# Fitting a minibinder to the charged and apolar surface of NrdR

This site on the transcriptional repressor NrdR from *Anaeromyxobacter* sp. posed a mixed chemical problem. Lysine and arginine side chains lay close to a helical patch of valine, leucine, phenylalanine and methionine, so a 66-residue minibinder had to accommodate both charge and exposed hydrocarbon.

Target sequence: MRCPYCGHLEDRVVDSRETQDGQATRRRRACLSCERRFTTYERIEDVLPQVVKKDGRREAFDRAKIVEGVATACQKRPVSTEQVEALVSAVERQVQELGEREIRTTVIGEAVMQRLRTLDEVAYVRFASVYRAFRDVGEFMTELAGLARKDGEER

Starting binder: GRLEILRRDREEMKRLLEEGQFKKALEKHFEAKRKFGDDDDDEEINDLFDEMEAEFLDQIIAKLRQ

Predicted structure:
């Protein structure tokens, strides 16, 4: 840890204790160069990133909105509530593992679509049509043709 | 009524798929979606449309793979 007094990068921990709430470890450190002591706090980084919308606005990550969107796409399909929850939990873990403070909304949409494609192809198309805002028959047909390909064959 | 129109649209989309007219079937689907797909006032129409859409998309994907 960089010493706040002399800038040296090496230190030793002389004491460690949990904070009263158990949310962090308080460490007392001694600089190996100047011998001055300083305190650091170590806590689990516990944040789903903020979502950057297309217009540049930032919003909190909202699991419930993602669940609702996926569930809507799965209407009348053989997909259980448990499968929907598992899919969204996997998207959350993927996003958390990126370690970013902010992500674009497209990262979430693509993560959902990747998983929906293997779960239920109709739900995938429904979700993609809303997420990508399909405007015409040609865009739909292109997406459907992409799903129909198995071995890299041409259309 | 509107239910009868929607059921007739469903049968036409099925016919177009059986004939291999995929683009026309999809165009018919879009017309039905504009007419019935976001009618918040009629749960029966919304439910029937969701069922028809799911069925149609499943069928057209299967036909395109043949």
């Amino acid at each position: 840890m960089r010493c706040p007094y002399c800038g040296h990068l090496e230190d030793r921990v002389v004491d460690s204790r949990e904070t009263q709430d158990g949310q962090a470890t308080r460490r007392r450190r001694a600089c190996l160069s100047c011998e001055r002591r300083f305190t650091t706090y170590e806590r689990i980084e516990d944040v789903l990133p903020q979502v950057v919308k297309k217009d540049g606005r930032r919003e909190a990550f909202d699991r419930a909105k993602i669940v609702e969107g996926v569930a809507t796409a799965c209407q009348k399909r053989p997909v259980s509530t448990e499968q929907v929850e598992a899919l969204v939990s996997a998207v959350e873990r993927q996003v958390q593992e990126l370690g970013e403070r902010e992500i674009r909304t497209t990262v979430i949409g693509e993560a959902v679509m990747q998983r929906l494609r293997t779960l239920d192809e109709v739900a995938y198309v429904r979700f993609a049509s809303v997420y990508r805002a399909f405007r015409d028959v040609g865009e739909f047909m292109t997406e459907l043709a992409g799903l129909a390909r198995k071995d890299g064959e041409e259309r | 009524g509107r239910l009868e129109i929607l059921r007739r649209d469903r049968e036409e989309m099925k016919r177009l798929l059986e004939e291999g007219q995929f683009k026309k079937a999809l165009e018919k689907h879009f017309e039905a979606k504009r007419k019935f797909g976001d009618d918040d006032d009629d749960e029966e129409i919304n439910d029937l449309f969701d069922e028809m859409e799911a069925e149609f998309l499943d069928q057209i994907i299967a036909k395109l793979r043949q």

All structures were computed, and every effect on binding was judged from a predicted interface rather than measured. Each trial was compared with the parent sequence, meaning the best design up to that point. All mutations were in the binder, which faced the site with helices 2 and 3; residues numbered 72 and above belong to the target.

## Trial 1: p.Glu53Lys

Glu53, in helix 3, formed a salt bridge with the target's Arg126. With lysine installed, the binder was predicted to be far inferior. No reliable binding mode emerged, probably because the charge reversal turned attraction into repulsion.

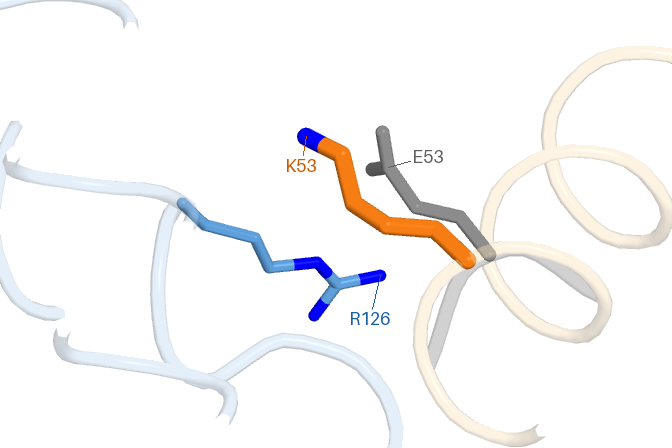
The p.Glu53Lys variant overlaid on the parent's pose near Arg126, with the old side chain gray, the new one orange and target residues blue. These views use one predicted model apiece and draw its polar contacts as dashes; the text counts only contacts that most of the models share.

## Trial 2: p.Glu51Ala, p.Glu53Thr and p.Asp58Gly

These helix 3 acids met the target's basic residues: Glu51 rested against Lys76, Glu53 paired with Arg126, and Asp58 paired with Arg77 while touching Val122. In the prediction, the variant looked like a much worse binder than the parent sequence. Its placement was uncertain. Lost charge pairing and a helix-loosening glycine could both have contributed.

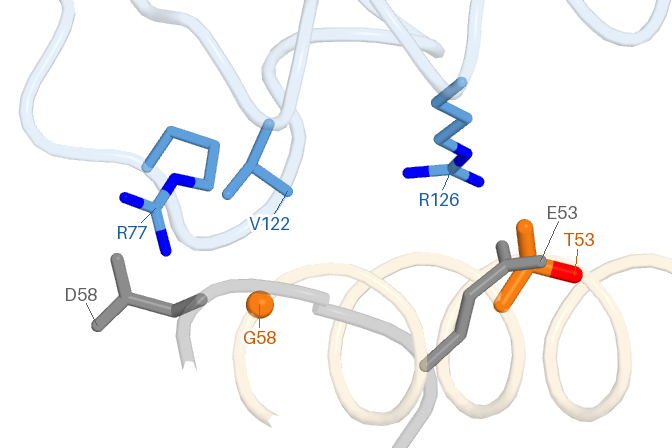
The p.Asp58Gly and p.Glu53Thr mutations beside the target's Arg77, Val122 and Arg126.

## Trial 3: p.Leu26Arg

Leu26, in helix 2, nestled among the target's Val137, Phe140, Met141 and Leu144. The mutation was classed as strongly reducing predicted affinity. The complex could not be modelled with confidence, plausibly because this apolar patch offered little compensation for burying a charge.

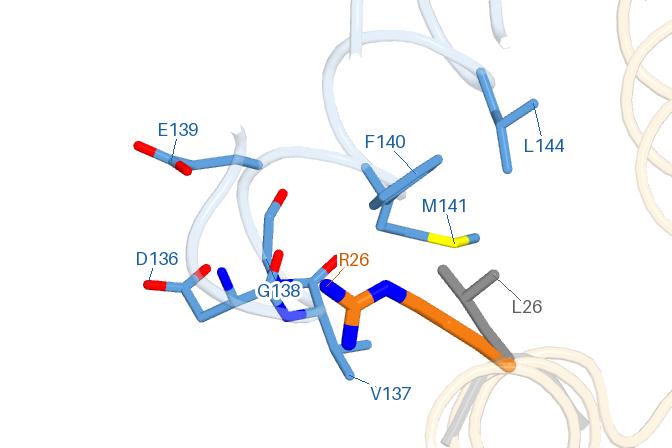
The p.Leu26Arg variant overlaid on the parent's pose, with target residues including Val137, Phe140, Met141 and Leu144.

## Trial 4: p.Ala54Glu, p.Leu57Thr and p.Ile60Thr

In helix 3, Ala54 grazed the target's Gln75–Arg77 loop, Val122 and Arg126. Leu57 covered Val122 and Val125, and Ile60 met Leu144. These mutations were predicted to give a far poorer binder. No dependable pose resulted. The threonines may have stripped away hydrophobic packing, or glutamate may have crowded position 54.

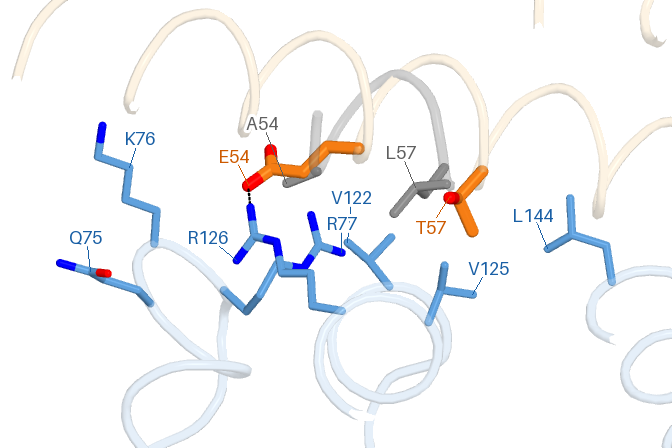
The p.Leu57Thr and p.Ala54Glu mutations, with target residues including Lys76, Arg77, Val122, Val125 and Arg126.

## Trial 5: p.Glu53Arg

Arginine replaced the glutamate that paired with the target's Arg126. In terms of predicted binding, this was a large step backward. As with lysine, the binder found no convincing position, suggesting that the positive charge itself was the problem.

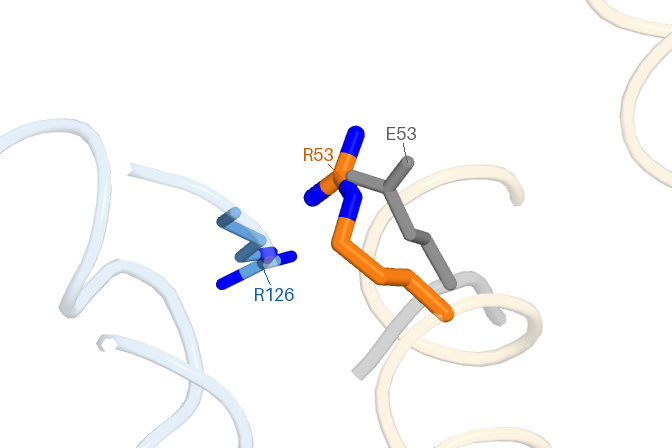
The p.Glu53Arg variant overlaid on the parent's pose beside the target's Arg126.

## Trial 6: p.Phe30Asp, p.Asp50Ala and p.Ala54Tyr

Phe30, in helix 2, lay against the target's Asp136 and Phe140. Asp50, in helix 3, made a backbone hydrogen bond with Arg126, and Ala54 skimmed the Gln75–Arg77 loop. Once mutated, the binder was expected to bind much worse. Its pose was unresolved. An acid near Asp136 and a bulky ring at position 54 were both plausible causes.

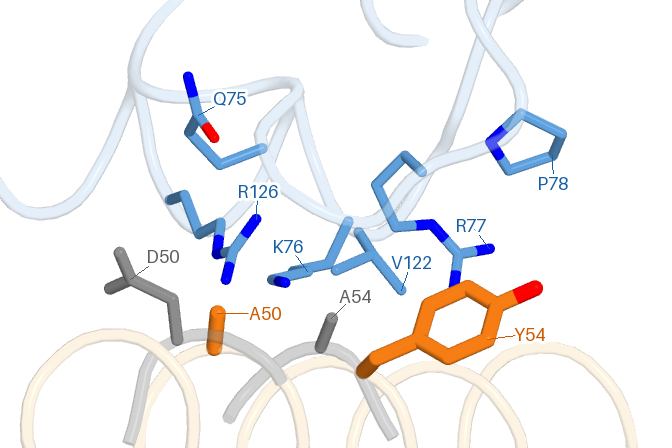
The p.Ala54Tyr and p.Asp50Ala mutations near the target's Gln75–Pro78, Val122 and Arg126.

## Trial 7: p.Asp58Glu

Asp58 formed a salt bridge with the target's Arg77 and touched Val122. With glutamate installed, the binder was predicted to be far superior, and it became the parent sequence. Glu58 kept the salt bridge but left Val122, so the contacts alone did not explain the gain. The extra methylene may have eased the reach to Arg77, and glutamate generally suits helices better than aspartate.

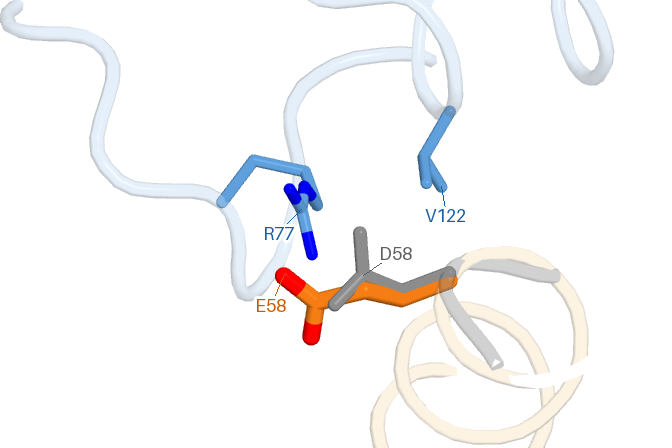
The p.Asp58Glu mutation beside the target's Arg77 and Val122.

## Trial 8: p.Lys35Arg, p.Glu51Asp and p.Glu53Ser

Lys35, in helix 2, had no persistent target contact, whereas Glu51 met Lys76 and Glu53 paired with Arg126. The modelled variant looked like a worse binder than the parent sequence. Arg35 remained unengaged and Asp51 still met Lys76, but Ser53 only brushed Arg126. The missing salt bridge was the likeliest cause, although this trial did not isolate it.

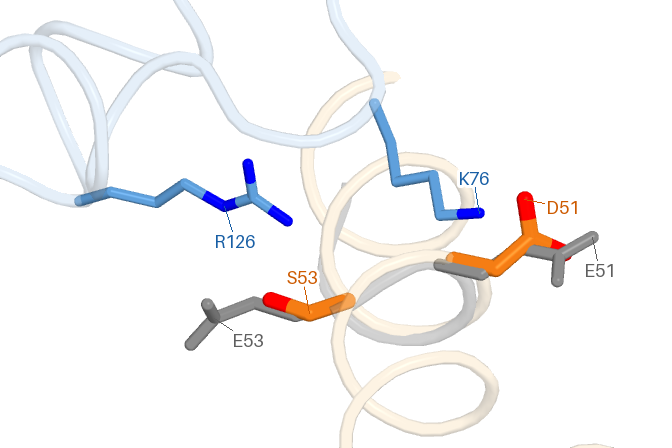
The p.Glu51Asp and p.Glu53Ser mutations facing the target's Lys76 and Arg126.

## Trial 9: p.Glu27Phe, p.Phe30Glu and p.Asp50Phe

In the parent's helix 2, Glu27 touched the target's Val137 and Phe30 now leaned on Arg135. Asp50 lay against Gln75 and Lys76, with its backbone bond to Arg126. The combination was classed as sharply lowering predicted affinity.

Phe27 made no lasting contact, Glu30 scarcely reached Val137, and Leu26 lost Leu144. Phe50 kept the backbone bond and lay against Thr72 and Gln75. Weakened packing along helix 2 may have driven the loss.

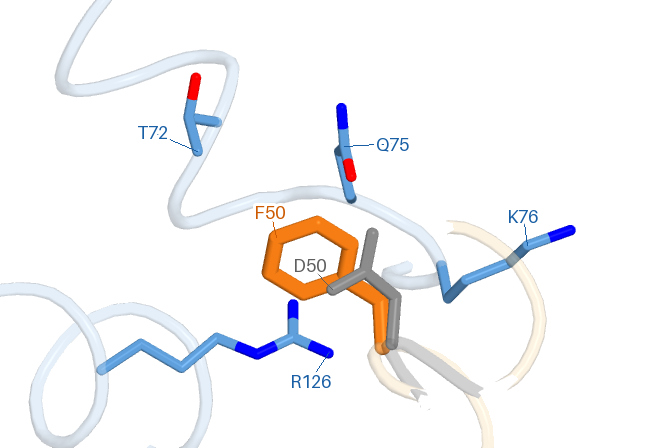
The p.Asp50Phe mutation among the target's Thr72, Gln75, Lys76 and Arg126.

## Trial 10: p.Ile61Leu

Ile61, in helix 3, packed against the target's Glu121 and Leu144. Leucine was predicted to give a poorer binder. It kept Leu144 but traded Glu121 for Leu147, while the binder's Arg65 picked up Asp151. Isoleucine's branching may have fitted slightly differently, but the contacts gave no clear explanation.

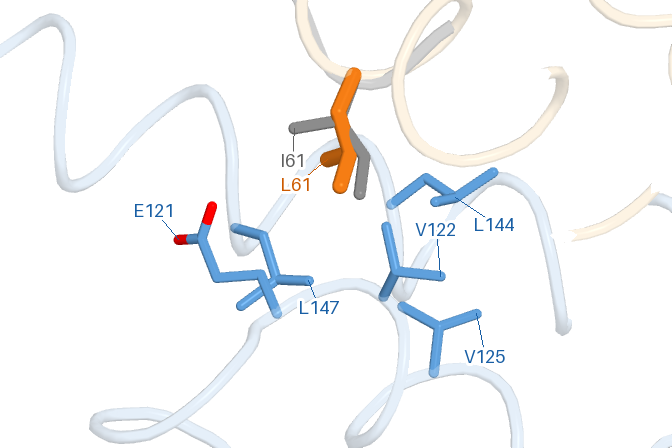
The p.Ile61Leu mutation among the target's Glu121, Val122, Val125, Leu144 and Leu147.

## Trial 11: p.Phe22His

Phe22, in helix 2, made only glancing contact with the target's Met141. For predicted binding, histidine was neither a gain nor a loss, and the parent sequence was retained. His22 was similarly peripheral, which probably explained the tolerance; elsewhere, Phe30 reached Val137.

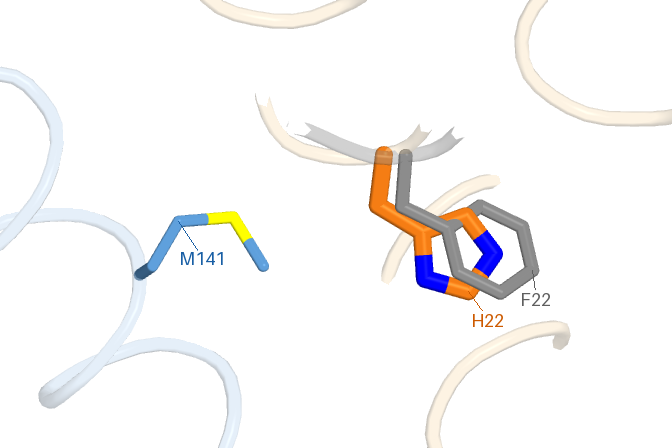
The p.Phe22His mutation near the target's Met141.

## Trial 12: p.Phe22Met, p.Leu26Glu and p.Glu53Asp

Phe22 brushed the target's Met141, Leu26 sat in the apolar patch, and Glu53 paired with Arg126. With these mutations made, the binder was expected to bind far worse.

Asp53 preserved the salt bridge and Met22 drifted out of contact, while Glu26 kept only Met141. Glu27 lost Val137 and Arg65 lost its bond to the Leu147 backbone, though Phe30 gained Val137 and Arg65 gained Asp151. Together with p.Leu26Arg, this suggested that position 26 disfavored either charge.

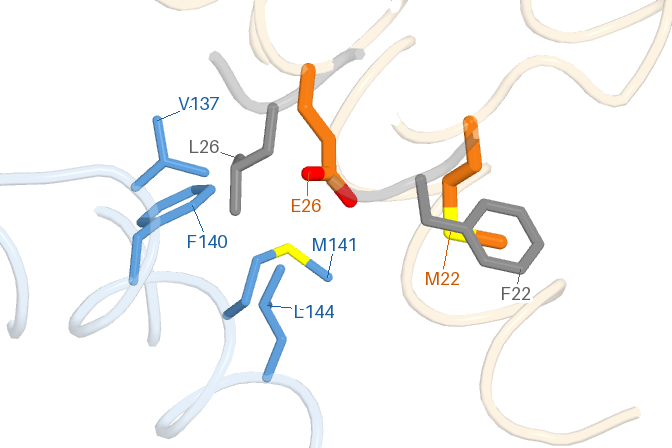
The p.Leu26Glu and p.Phe22Met mutations beside the target's Val137, Phe140, Met141 and Leu144.

## Trial 13: p.Glu27Gln, p.Glu51Asp and p.Leu64His

Glu27 touched the target's Val137, Glu51 met Lys76, and Leu64, near the end of helix 3, rested on Leu144. With the mutations installed, the binder was predicted to be inferior.

Gln27 loosened from Val137 and Asp51 kept Lys76. His64 contacted Leu144 and Ala145, but Leu26 and Ile61 both lost Leu144, the latter gaining Val122. Arg65 also lost its Leu147 backbone bond. The polar ring may have unsettled the packing around Leu144.

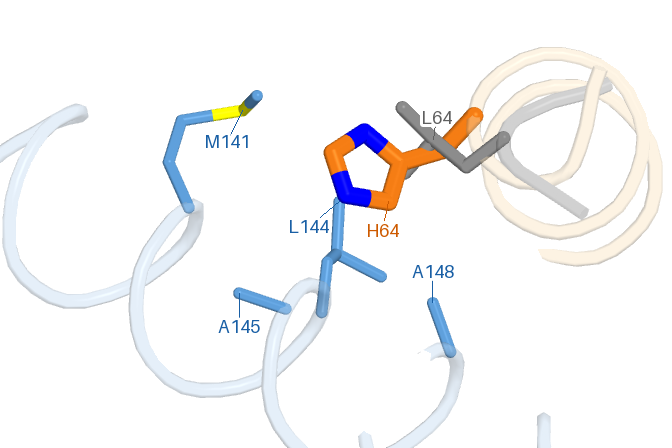
The p.Leu64His mutation beside the target's Met141, Leu144, Ala145 and Ala148.

## Trial 14: p.Phe30Met, p.Arg34Ala and p.Asp50Tyr

Phe30 leaned on the target's Arg135, and Arg34, also in helix 2, had no regular partner. Asp50 met Gln75 and Lys76 and made its backbone bond with Arg126. The modelled variant looked like a better binder and became the parent sequence.

Met30 spread across Arg135, Val137 and Phe140, while Ala34 stayed unengaged. Tyr50 lay against Thr72 and Gln75 and kept the backbone bond. His29 gained Phe140, and Arg65 gained a hydrogen bond to the Ala148 backbone. Flexible methionine may have fitted the apolar patch better, but Tyr50 or Ala34 could also have contributed. Phe50 had made similar contacts in trial 9, so such packing did not guarantee a gain.

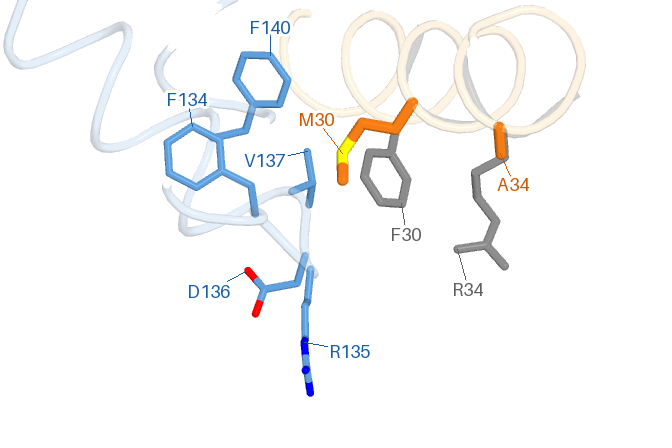
The p.Phe30Met and p.Arg34Ala mutations near the target's Phe134–Val137 and Phe140.

## Trial 15: p.Glu53Ser

Glu53 both packed against the target's Arg126 and paired with its charge. Serine alone was classed as reducing predicted affinity. Ser53 hydrogen-bonded to Arg126, apparently a poor substitute for the salt bridge. Phe22 gained Met141, and Asp47 and Ala54 settled against Lys76, but the new His29–Phe140 and Arg65–Ala148 interactions from trial 14 disappeared.

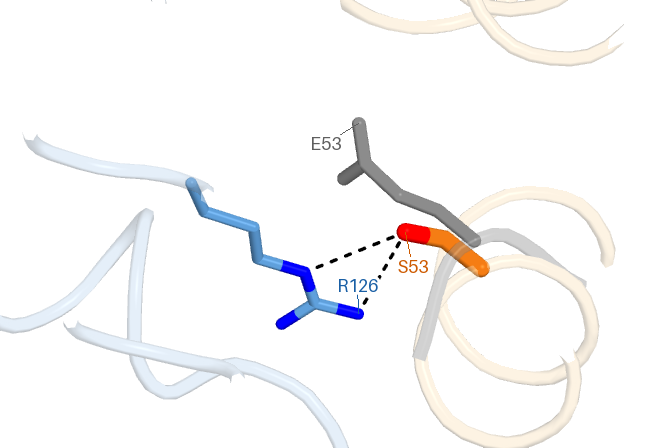
The p.Glu53Ser mutation facing the target's Arg126.

## Trial 16: p.Glu53Arg, p.Ala54Lys and p.Leu64Ala

Glu53 paired with the target's Arg126, Ala54 skimmed the basic loop, and Leu64 now covered Met141 and Leu144. The mutations were predicted to give a much poorer binder. No trustworthy pose was found. Arg53 had been damaging alone in an earlier parent; another cation and a shortened hydrophobic side chain may have compounded the effect.

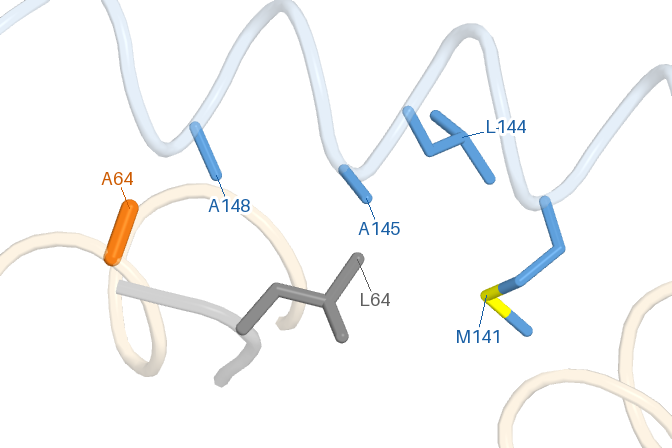
The p.Leu64Ala mutation, overlaid on the parent's pose, near the target's Met141, Leu144, Ala145 and Ala148.

## Trial 17: p.Glu51Asp, p.Ala54Asn and p.Leu64Ile

Glu51 rested on the target's Lys76, Ala54 lightly touched the loop and Arg126, and Leu64 met Met141 and Leu144. In terms of predicted binding, the variant was a step backward.

Asp51 added a salt bridge with Lys76, Asn54 hydrogen-bonded to Arg126 and the Gln75 backbone, and Glu58 reached Val122. However, Ile64 lost Met141, Leu57 lost Phe140, and Tyr50 lost both Thr72 and its backbone bond. The new polar contacts seemed not to repay the disturbed packing.

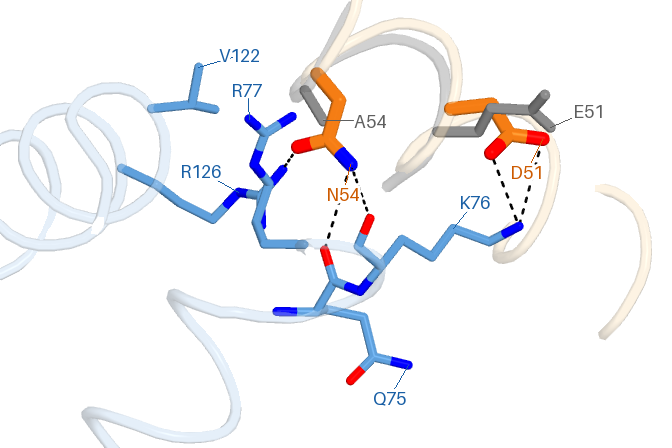
The p.Ala54Asn and p.Glu51Asp mutations near the target's Gln75–Arg77, Val122 and Arg126.

## Trial 18: p.Glu51Asp, p.Ala54Ser and p.Ile61Leu

Glu51 met the target's Lys76, Ala54 grazed the loop, and Ile61 touched Glu121, Leu144 and Leu147. With these mutations made, the binder was expected to bind about equally well, and the parent sequence was kept.

Asp51 formed a salt bridge with Lys76, and Ser54 hydrogen-bonded to Arg77 and the Lys76 backbone. Leu61 again left Glu121. The polar additions may have offset the cost that leucine showed alone in trial 10.

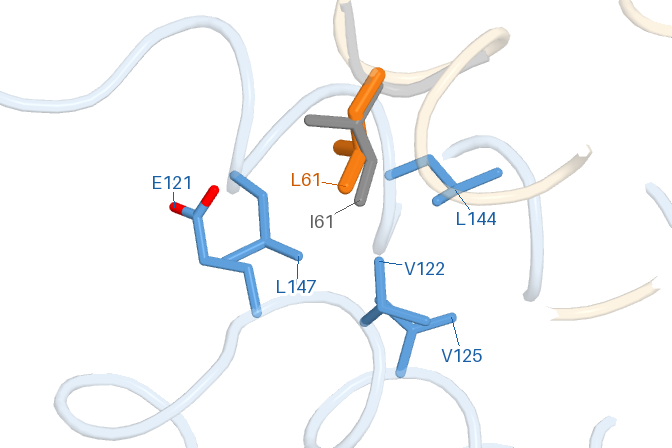
The p.Ile61Leu mutation among the target's Glu121, Val122, Val125, Leu144 and Leu147.

## The resulting design

The best design came from trial 14 and carried p.Phe30Met, p.Arg34Ala, p.Asp50Tyr and p.Asp58Glu. Its interface was modelled with confidence, and it was predicted to bind far better than the starting binder.

Final binder: GRLEILRRDREEMKRLLEEGQFKKALEKHMEAKAKFGDDDDDEEINDLFYEMEAEFLEQIIAKLRQ

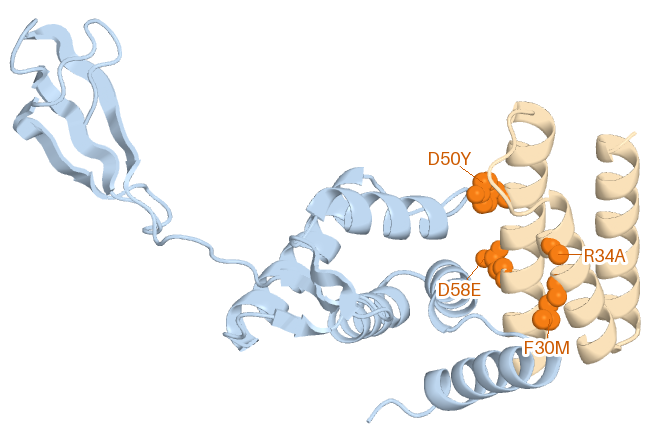
The whole final complex, with the target pale blue, the binder pale orange and side chains differing from the start shown as orange spheres.

## What the predictions favored at this site

The predictions favored acids opposite the target's basic residues: Glu53 for Arg126, and glutamate rather than aspartate at position 58 for Arg77. The binder's Asp47 and Glu51 attended Lys76, while Arg65 paired with Glu121 and bonded to the backbone of Leu147 and Ala148.

On the apolar patch, they favored Leu26, supported by Leu57, Ile60, Ile61 and Leu64 around the target's Leu144 and nearby valines. Met30 and Tyr50 helped as part of a combination, and position 54 appeared best kept small. Peripheral position 22 tolerated histidine.

The clearest things to avoid were a positive charge at position 53, loss of its acid, and charge at position 26. Combinations placing acids at position 30 or polar residues at 57, 60 or 64 also fared poorly. Extra hydrogen bonds did not by themselves improve predicted binding.